Biochemist: The target is the PH domain of Xenopus laevis insulin receptor substrate 2-A: DVRKRGYLRKQKHGHKRYFVLRSQSHLGPARLEYYDNEKKFRSGQRSGCHPKRVIPLYLCFTVSRRADAKNKHLVALYTKDEYFAMAAENEQEQDGWYQALSELIN

The starting antibody Fv, numbered sequentially along each chain, is: VH: QVQLVQSGAEVKKPGASVKVSCKAFGYTFTNYTMHWVRQAPGQGLEWVGWIYPKKGFTKYAQKFQGRVTMTRDTSISTAYMELSRLRSDDTAVYYCARGLGENDPLEMAVWGQGTMVTVSS VL: DIQMTQSPSSVSASVGDRVTIACRASQDINFLLNWYQQRPGKAPQLLIYAFSLLASGVPSRFSGSGSGTDFTLTINSLQPEDFATYYCQQALNFTITFGGGTKLEIK

Co-folded model of the target and the binder:
């Protein structure tokens, strides 16, 4: 059920995380999750280990592309109570994540 | 040309309700959040809430919870703010304001002309 | 609720002066800080977003800076049309809070 995966940085403190976007399946609802690194993700696939965080996409009302002074290529998720943003290295990566998330949220 | 046009001034008695409209022109109404902000005479700006027209999601300032309802009619590209149980300190100019970017609730880039609501005690 | 404290509440300055307006948030707002200009009798206008990026059409004499909880708006070479009230605004967790405003008066 993996729709997209790869490294992005969280906006707030810049921590690099391995993000995995999952479509809805018998394994669960459409969701964005992240792990400390790819190794942790691969271990979780075999053992059922938990991601560091899970954001169910049904809690998101929209996703947008943004920029700020530090990060030119942000993808931002908006839930009722939280702003969560991820920084891509370039526009192509930003657009790829934005498009994938938008298909499941917007 | 992007434009927000609000309904006309209202005079109300305490305890009544008011419903202000904000009609959008020149852009895809459902793709941008709409904020409501008020300003009492001689005072600063006070955020009332926002609505995301595509899905009807709303967020209200805690001060207005239980008294405000924000709705929209996507067929006519119009947002509404209804404030109930009016008090004299609700006297203000009420603005609608559209977000800067699509799907982005963080900025208020395009503003309506404002609607004066007077609540006479 | 996140409180936004602006200072000063008013300032008088001459055309050509540099003016600095401060805004402090009660907690880290993740750089989600905007500035608005409101001329007398008019609706507010977005001036700066993401603490330092100029909105479309805003002259380069305006600049924003800051970090953490402390943010500033600077107007270089003040012009007569800059006579207005300036508001900062935060958007953390989609709960919008404005500062109290700073009224800029031209001597």
């Amino acid at each position: 059920d993996v729709r997209k995966r790869g490294y992005l940085r969280k906006q707030k403190h810049g921590h690099k995380r391995y993000f995995v976007l999952r479509s809805q399946s018998h394994l669960g609802p459409a969701r964005l999750e992240y792990y400390d690194n790819e190794k942790k993700f691969r271990s979780g696939q075999r053992s059922g280990c938990h991601p560091k965080r899970v954001i169910p996409l049904y809690l998101c009302f929209t996703v947008s592309r943004r920029a700020d002074a530090k990060n030119k290529h942000l993808v931002a998720l908006y839930t009722k109570d939280e702003y969560f943003a991820m920084a891509a290295e370039n526009e192509q990566e930003q657009d790829g994540w934005y498009q994938a998330l938008s298909e499941l949220i917007n | 040309q992007v434009q927000l046009v609000q309904s006309g001034a209202e005079v109300k008695k305490p305890g009544a309700s008011v419903k202000v409209s904000c009609k959008a022109f020149g852009y895809t109404f459902t793709n941008y959040t709409m904020h409501w902000v008020r300003q009492a005479p001689g005072q600063g700006l006070e955020w009332v809430g926002w609505i995301y027209p595509k899905k009807g999601f709303t967020k209200y300032a805690q001060k207005f919870q239980g008294r405000v309802t924000m709705t929209r009619d996507t067929s006519i590209s119009t947002a509404y703010m209804e404030l109930s149980r009016l008090r004299s300190d609700d006297t203000a100019v009420y603005y609608c304001a559209r977000g800067l970017g699509e799907n982005d609730p963080l900025e208020m880039a395009v503003w309506g002309q404002g609607t004066m609501v007077t609540v006479s005690s | 609720d996140i409180q936004m404290t602006q200072s000063p509440s008013s300032v008088s300055a001459s055309v050509g002066d540099r003016v600095t307006i401060a805004c402090r948030a009660s907690q880290d707002i993740n750089f989600l800080l905007n500035w608005y200009q409101q001329r007398p009798g008019k609706a507010p206008q977005l001036l700066i977003y993401a603490f330092s990026l100029l909105a479309s059409g805003v002259p380069s004499r305006f600049s924003g800076s800051g970090s953490g909880t402390d943010f500033t708006l600077t107007i270089n070479s003040l012009q007569p049309e800059d006579f207005a009230t300036y508001y900062c605004q935060q958007a953390l967790n989609f709960t919008i809070t404005f500062g109290g405003g700073t009224k800029l008066e031209i001597k």

All structures and binding effects here are computed predictions, not measurements.

What does light-chain F94M do in the first trial?

Structural biologist: Phe94, in CDR-L3, lies against the target's Phe61, Tyr78, Thr79, Lys80, Glu82 and Tyr83. The variant ranks higher and becomes the template, the design that subsequent replacements build on. Methionine trades Thr79 for Asp81, while heavy-chain Asn103 gains a hydrogen bond to the target's Val63 backbone. A non-aromatic hydrophobic side chain may fit this patch more easily.

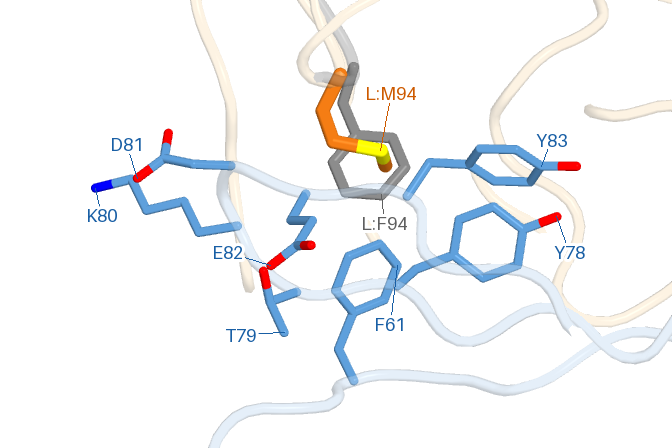
Light-chain F94M, with the old side chain gray, the new one orange, and target residues including Phe61, Tyr78 and Tyr83 blue. In every panel, a dashed line is a polar contact in that particular model; the text follows the consensus of the predictions, so the two can differ.

Biochemist: What about heavy-chain L106T, in CDR-H3?

Structural biologist: Leu106 touches the target's Tyr78 and Tyr83. Threonine ranks about the same, so leucine stays. It keeps Tyr78, loses Tyr83 and hydrogen-bonds to target Arg66. Other contacts shift too, and the gains and losses may cancel.

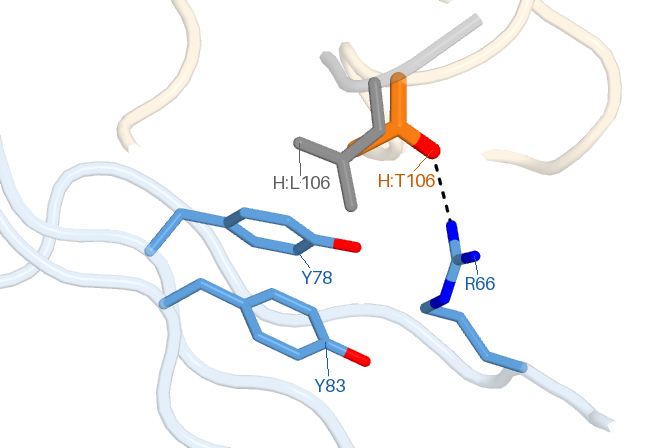
Heavy-chain L106T with target Arg66, Tyr78 and Tyr83.

Biochemist: And heavy-chain K55Y?

Structural biologist: In CDR-H2, Lys55 contacts the target's Phe61 and hydrogen-bonds to its Ile105 backbone. Predicted binding hardly changes, and the template keeps lysine. Tyrosine exchanges both contacts for a hydrogen bond to target Asn106, apparently an even trade.

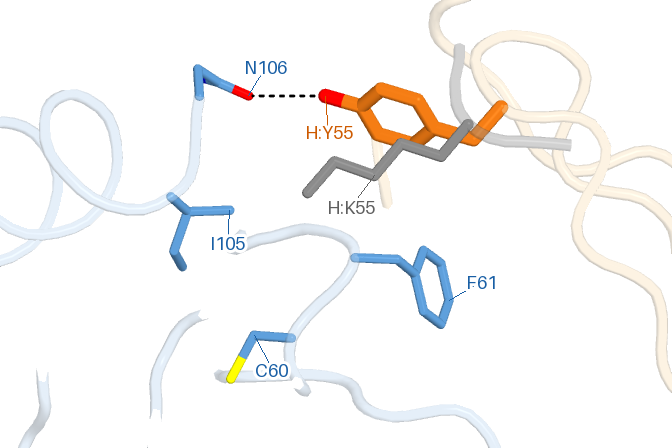
Heavy-chain K55Y with target Phe61, Ile105 and Asn106.

Biochemist: How does heavy-chain F57V fare in the same loop?

Structural biologist: Phe57 rests on the target's Phe61. The valine variant is a far better predicted binder and becomes the template. Valine still reaches Phe61 and adds target Lys80. New hydrogen bonds join the heavy-chain Thr58 backbone to Lys80, and heavy-chain Lys55 to the Phe61 backbone. The smaller side chain probably lets the loop settle closer.

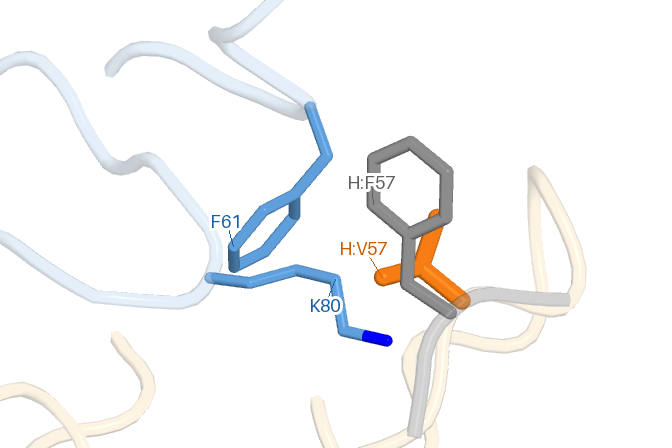
Heavy-chain F57V with target Phe61 and Lys80.

Biochemist: What happens with heavy-chain Y52G?

Structural biologist: Tyr52, also in CDR-H2, lies against the target's Phe61 and Thr62 and hydrogen-bonds to the latter. Glycine ranks far lower, so tyrosine remains. Position 52 loses stable contact, and heavy-chain Lys55 lets go of target Phe61 and Ile105. The ring seems both to cover the target's strand and to support its own loop.

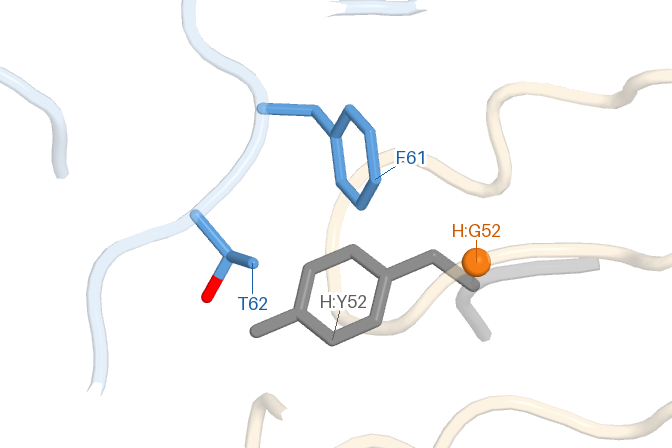
Heavy-chain Y52G with target Phe61 and Thr62.

Biochemist: How about light-chain L32F, in CDR-L1?

Structural biologist: Leu32 touches the target's Tyr83. The ranking is essentially unchanged, and leucine stays. Phenylalanine meets the same tyrosine, and neighboring light-chain Phe31 now reaches target Gln11 and Tyr83. Extra contacts alone do not guarantee better predicted binding.

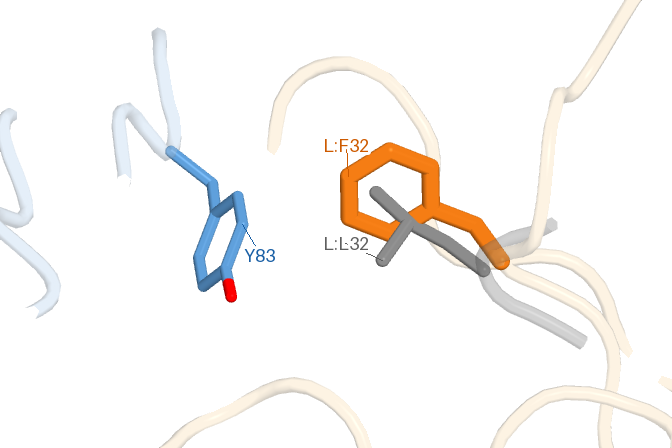
Light-chain L32F with target Tyr83.

Biochemist: What does heavy-chain D104P do?

Structural biologist: Asp104, in CDR-H3, sits against the target's Arg66 and forms a salt bridge with it. Proline is expected to hurt greatly and is not adopted. The model cannot place this variant reliably, so its contacts are unknown. Losing the negative charge and constraining the backbone are both plausible causes.

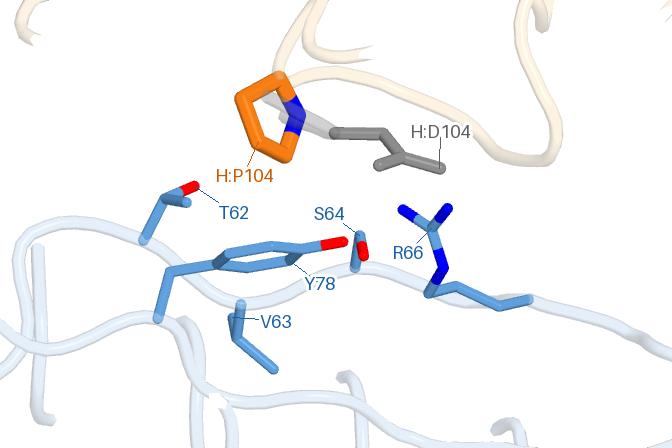
Heavy-chain D104P with target residues including Ser64, Arg66 and Tyr78.

Biochemist: And light-chain F31N?

Structural biologist: In the template, this CDR-L1 phenylalanine has no consistent contact with the target. Asparagine ranks higher and is carried forward. It makes no steady contact either, but light-chain Asn30 gains a hydrogen bond to target Gln11. The benefit may be indirect, through how the loop presents that neighbor.

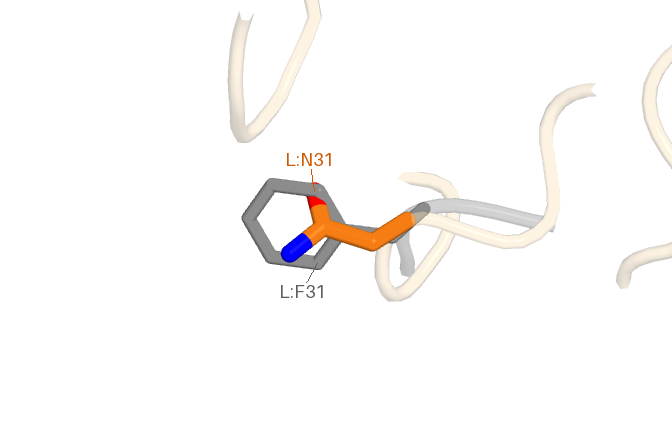
Light-chain F31N, with no target residue close enough to draw.

Biochemist: What about that neighbor, with light-chain N30Q?

Structural biologist: Asn30 hydrogen-bonds to Gln11 and touches Lys12, both in a target loop. Glutamine ranks about level, leaving the template as it is. It keeps Lys12 but loses the hydrogen bond, and light-chain Phe51 leaves target Ala69. The Gln11 bond therefore looks dispensable and may not explain the previous gain.

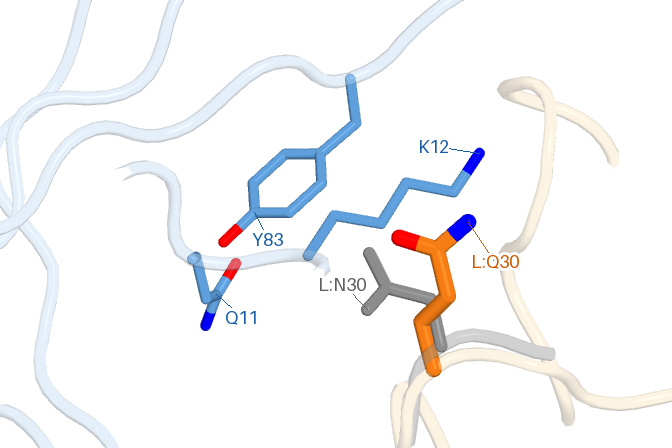
Light-chain N30Q with target Gln11, Lys12 and Tyr83.

Biochemist: How does heavy-chain P105Q compare?

Structural biologist: Pro105, in CDR-H3, rests on the target's Tyr78. The variant is a poorer predicted binder, so proline stays. Glutamine touches both Tyr78 and target Phe61, but light-chain Met94 loses Phe61 and light-chain Asn30 loses its Gln11 bond. A longer polar side chain may intrude on this aromatic patch, or the loop may need proline's rigidity.

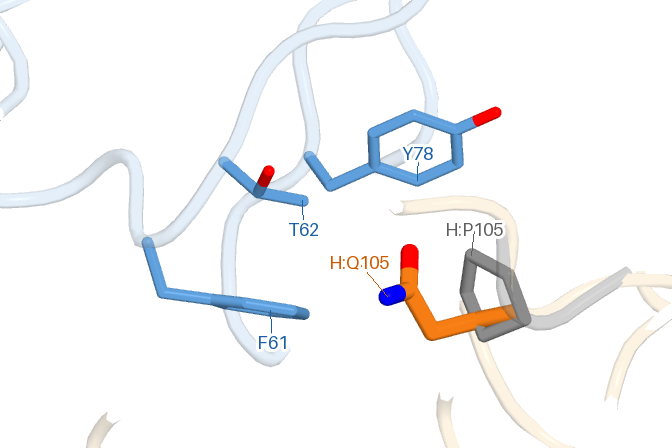
Heavy-chain P105Q with target Phe61, Thr62 and Tyr78.

Biochemist: And light-chain N30R?

Structural biologist: Asn30 still engages the target's Gln11 and Lys12. Arginine is expected to make little difference and is not kept. It retains Lys12 and hydrogen-bonds to the target's Tyr83 backbone instead of Gln11. This position seems to tolerate quite different polar side chains.

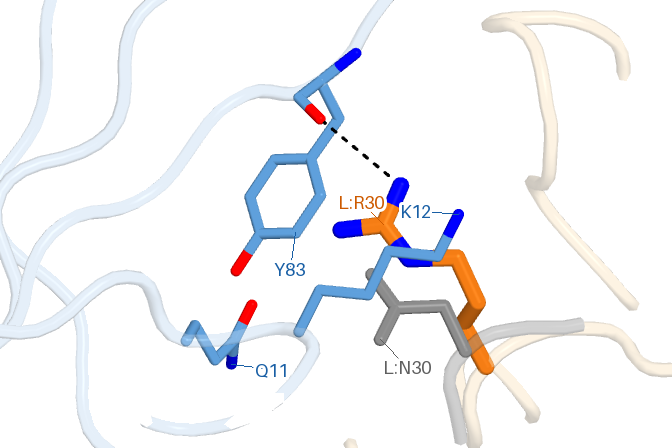
Light-chain N30R with target Gln11, Lys12 and Tyr83.

Biochemist: What comes of heavy-chain Y52W?

Structural biologist: Tyr52 covers the target's Phe61 and Thr62, with a hydrogen bond to Thr62. Tryptophan ranks lower, and the template holds. It touches both residues and bonds to the Phe61 backbone instead. However, heavy-chain Lys55 no longer lies against Phe61, and light-chain Asn30 and Ala50 lose their contacts with target Gln11 and Asp68, respectively. The larger ring may shift how the whole antibody sits.

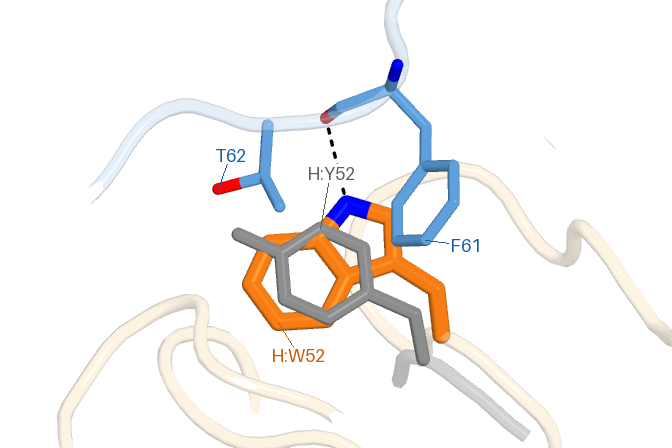
Heavy-chain Y52W with target Phe61 and Thr62.

Biochemist: What about light-chain I96F, in CDR-L3?

Structural biologist: Ile96 makes no lasting target contact. The replacement is expected to help and joins the template. Phenylalanine also lacks a steady contact, but heavy-chain Trp50 and Lys59 now lean on target Lys80. Heavy-chain Asn103 swaps its bond to target Val63 for one from its own backbone to Ser64, while light-chain Met94 loses target Tyr78 and Tyr83. The ring may reposition nearby loops from within the antibody, though the contacts do not establish the cause.

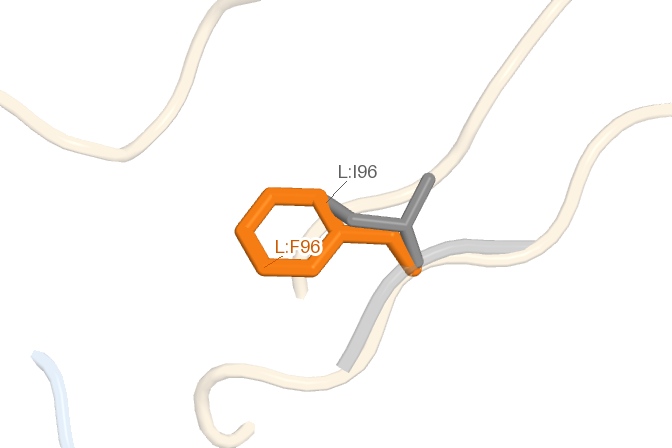
Light-chain I96F, with no target residue near enough to show.

Biochemist: How does heavy-chain Y52F fare?

Structural biologist: Tyr52 still touches target Phe61 and Thr62 and hydrogen-bonds to Thr62. The two designs rank about equally, so tyrosine stays. Phenylalanine keeps both contacts without the hydrogen bond. Taken with glycine and tryptophan, this suggests that a ring of this size matters more than the hydroxyl.

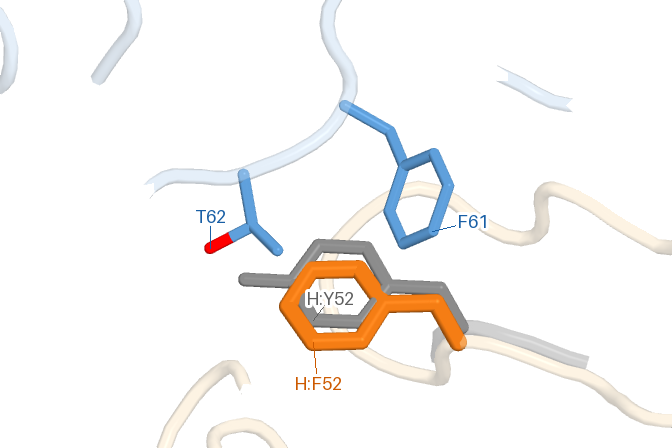
Heavy-chain Y52F with target Phe61 and Thr62.

Biochemist: And light-chain M94L?

Structural biologist: Met94 now contacts the target's Phe61, Lys80, Asp81 and Glu82. Leucine gives a comparable predicted binder, and methionine is retained. Leucine touches target Phe61, Tyr78 and Lys80, while heavy-chain Asn103 loses its bond to Ser64. Either non-aromatic hydrophobic side chain appears to suit the site.

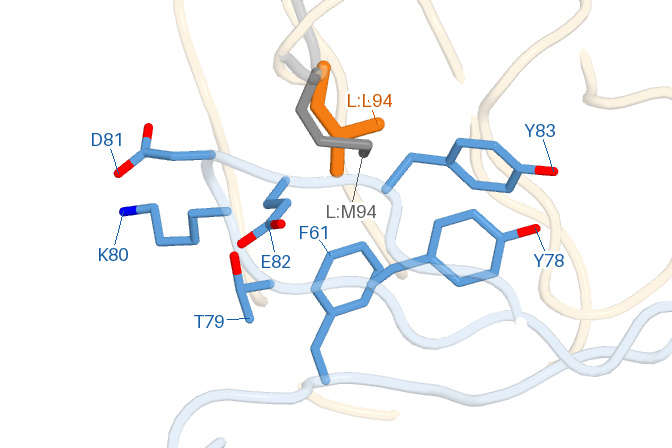
Light-chain M94L with target residues including Phe61, Tyr78 and Lys80.

Biochemist: Which design is best overall?

Structural biologist: The one combining heavy-chain F57V with light-chain F31N+F94M+I96F is a far better predicted binder than the start, and its interface is modelled with confidence. Its sequence is: VH: QVQLVQSGAEVKKPGASVKVSCKAFGYTFTNYTMHWVRQAPGQGLEWVGWIYPKKGVTKYAQKFQGRVTMTRDTSISTAYMELSRLRSDDTAVYYCARGLGENDPLEMAVWGQGTMVTVSS VL: DIQMTQSPSSVSASVGDRVTIACRASQDINNLLNWYQQRPGKAPQLLIYAFSLLASGVPSRFSGSGSGTDFTLTINSLQPEDFATYYCQQALNMTFTFGGGTKLEIK

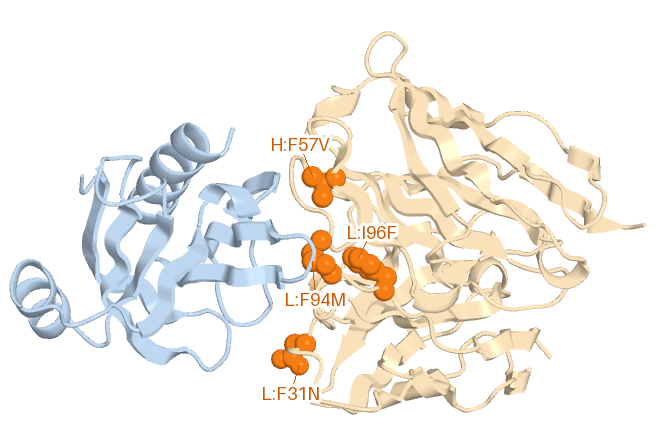
The final complex, with the target pale blue, the binder pale orange, and side chains that differ from the start as orange spheres.

Biochemist: So what does this target want from a binder?

Structural biologist: The predictions favor closely fitted hydrophobic cover over the target's strand residues Phe61, Tyr78 and Tyr83. On the heavy chain, that means tyrosine or phenylalanine at 52, compact valine at 57 and proline at 105. On the light chain, it means methionine or leucine at 94 and leucine or phenylalanine at 32.

Complementary charges flank this patch. Heavy-chain Asp104 and Glu107 pair with target Arg66, and heavy-chain Lys59 with target Asp81, although only Asp104 is varied here. Light-chain Asn31 and Phe96 are favored without steady target contacts, so residues behind the interface deserve attention too. Heavy-chain 55 and 106 and light-chain 30 tolerate the alternatives tried.

The predictions argue against removing or enlarging the ring at heavy-chain 52, and against phenylalanine at 57, proline at 104 or glutamine at 105 on that chain.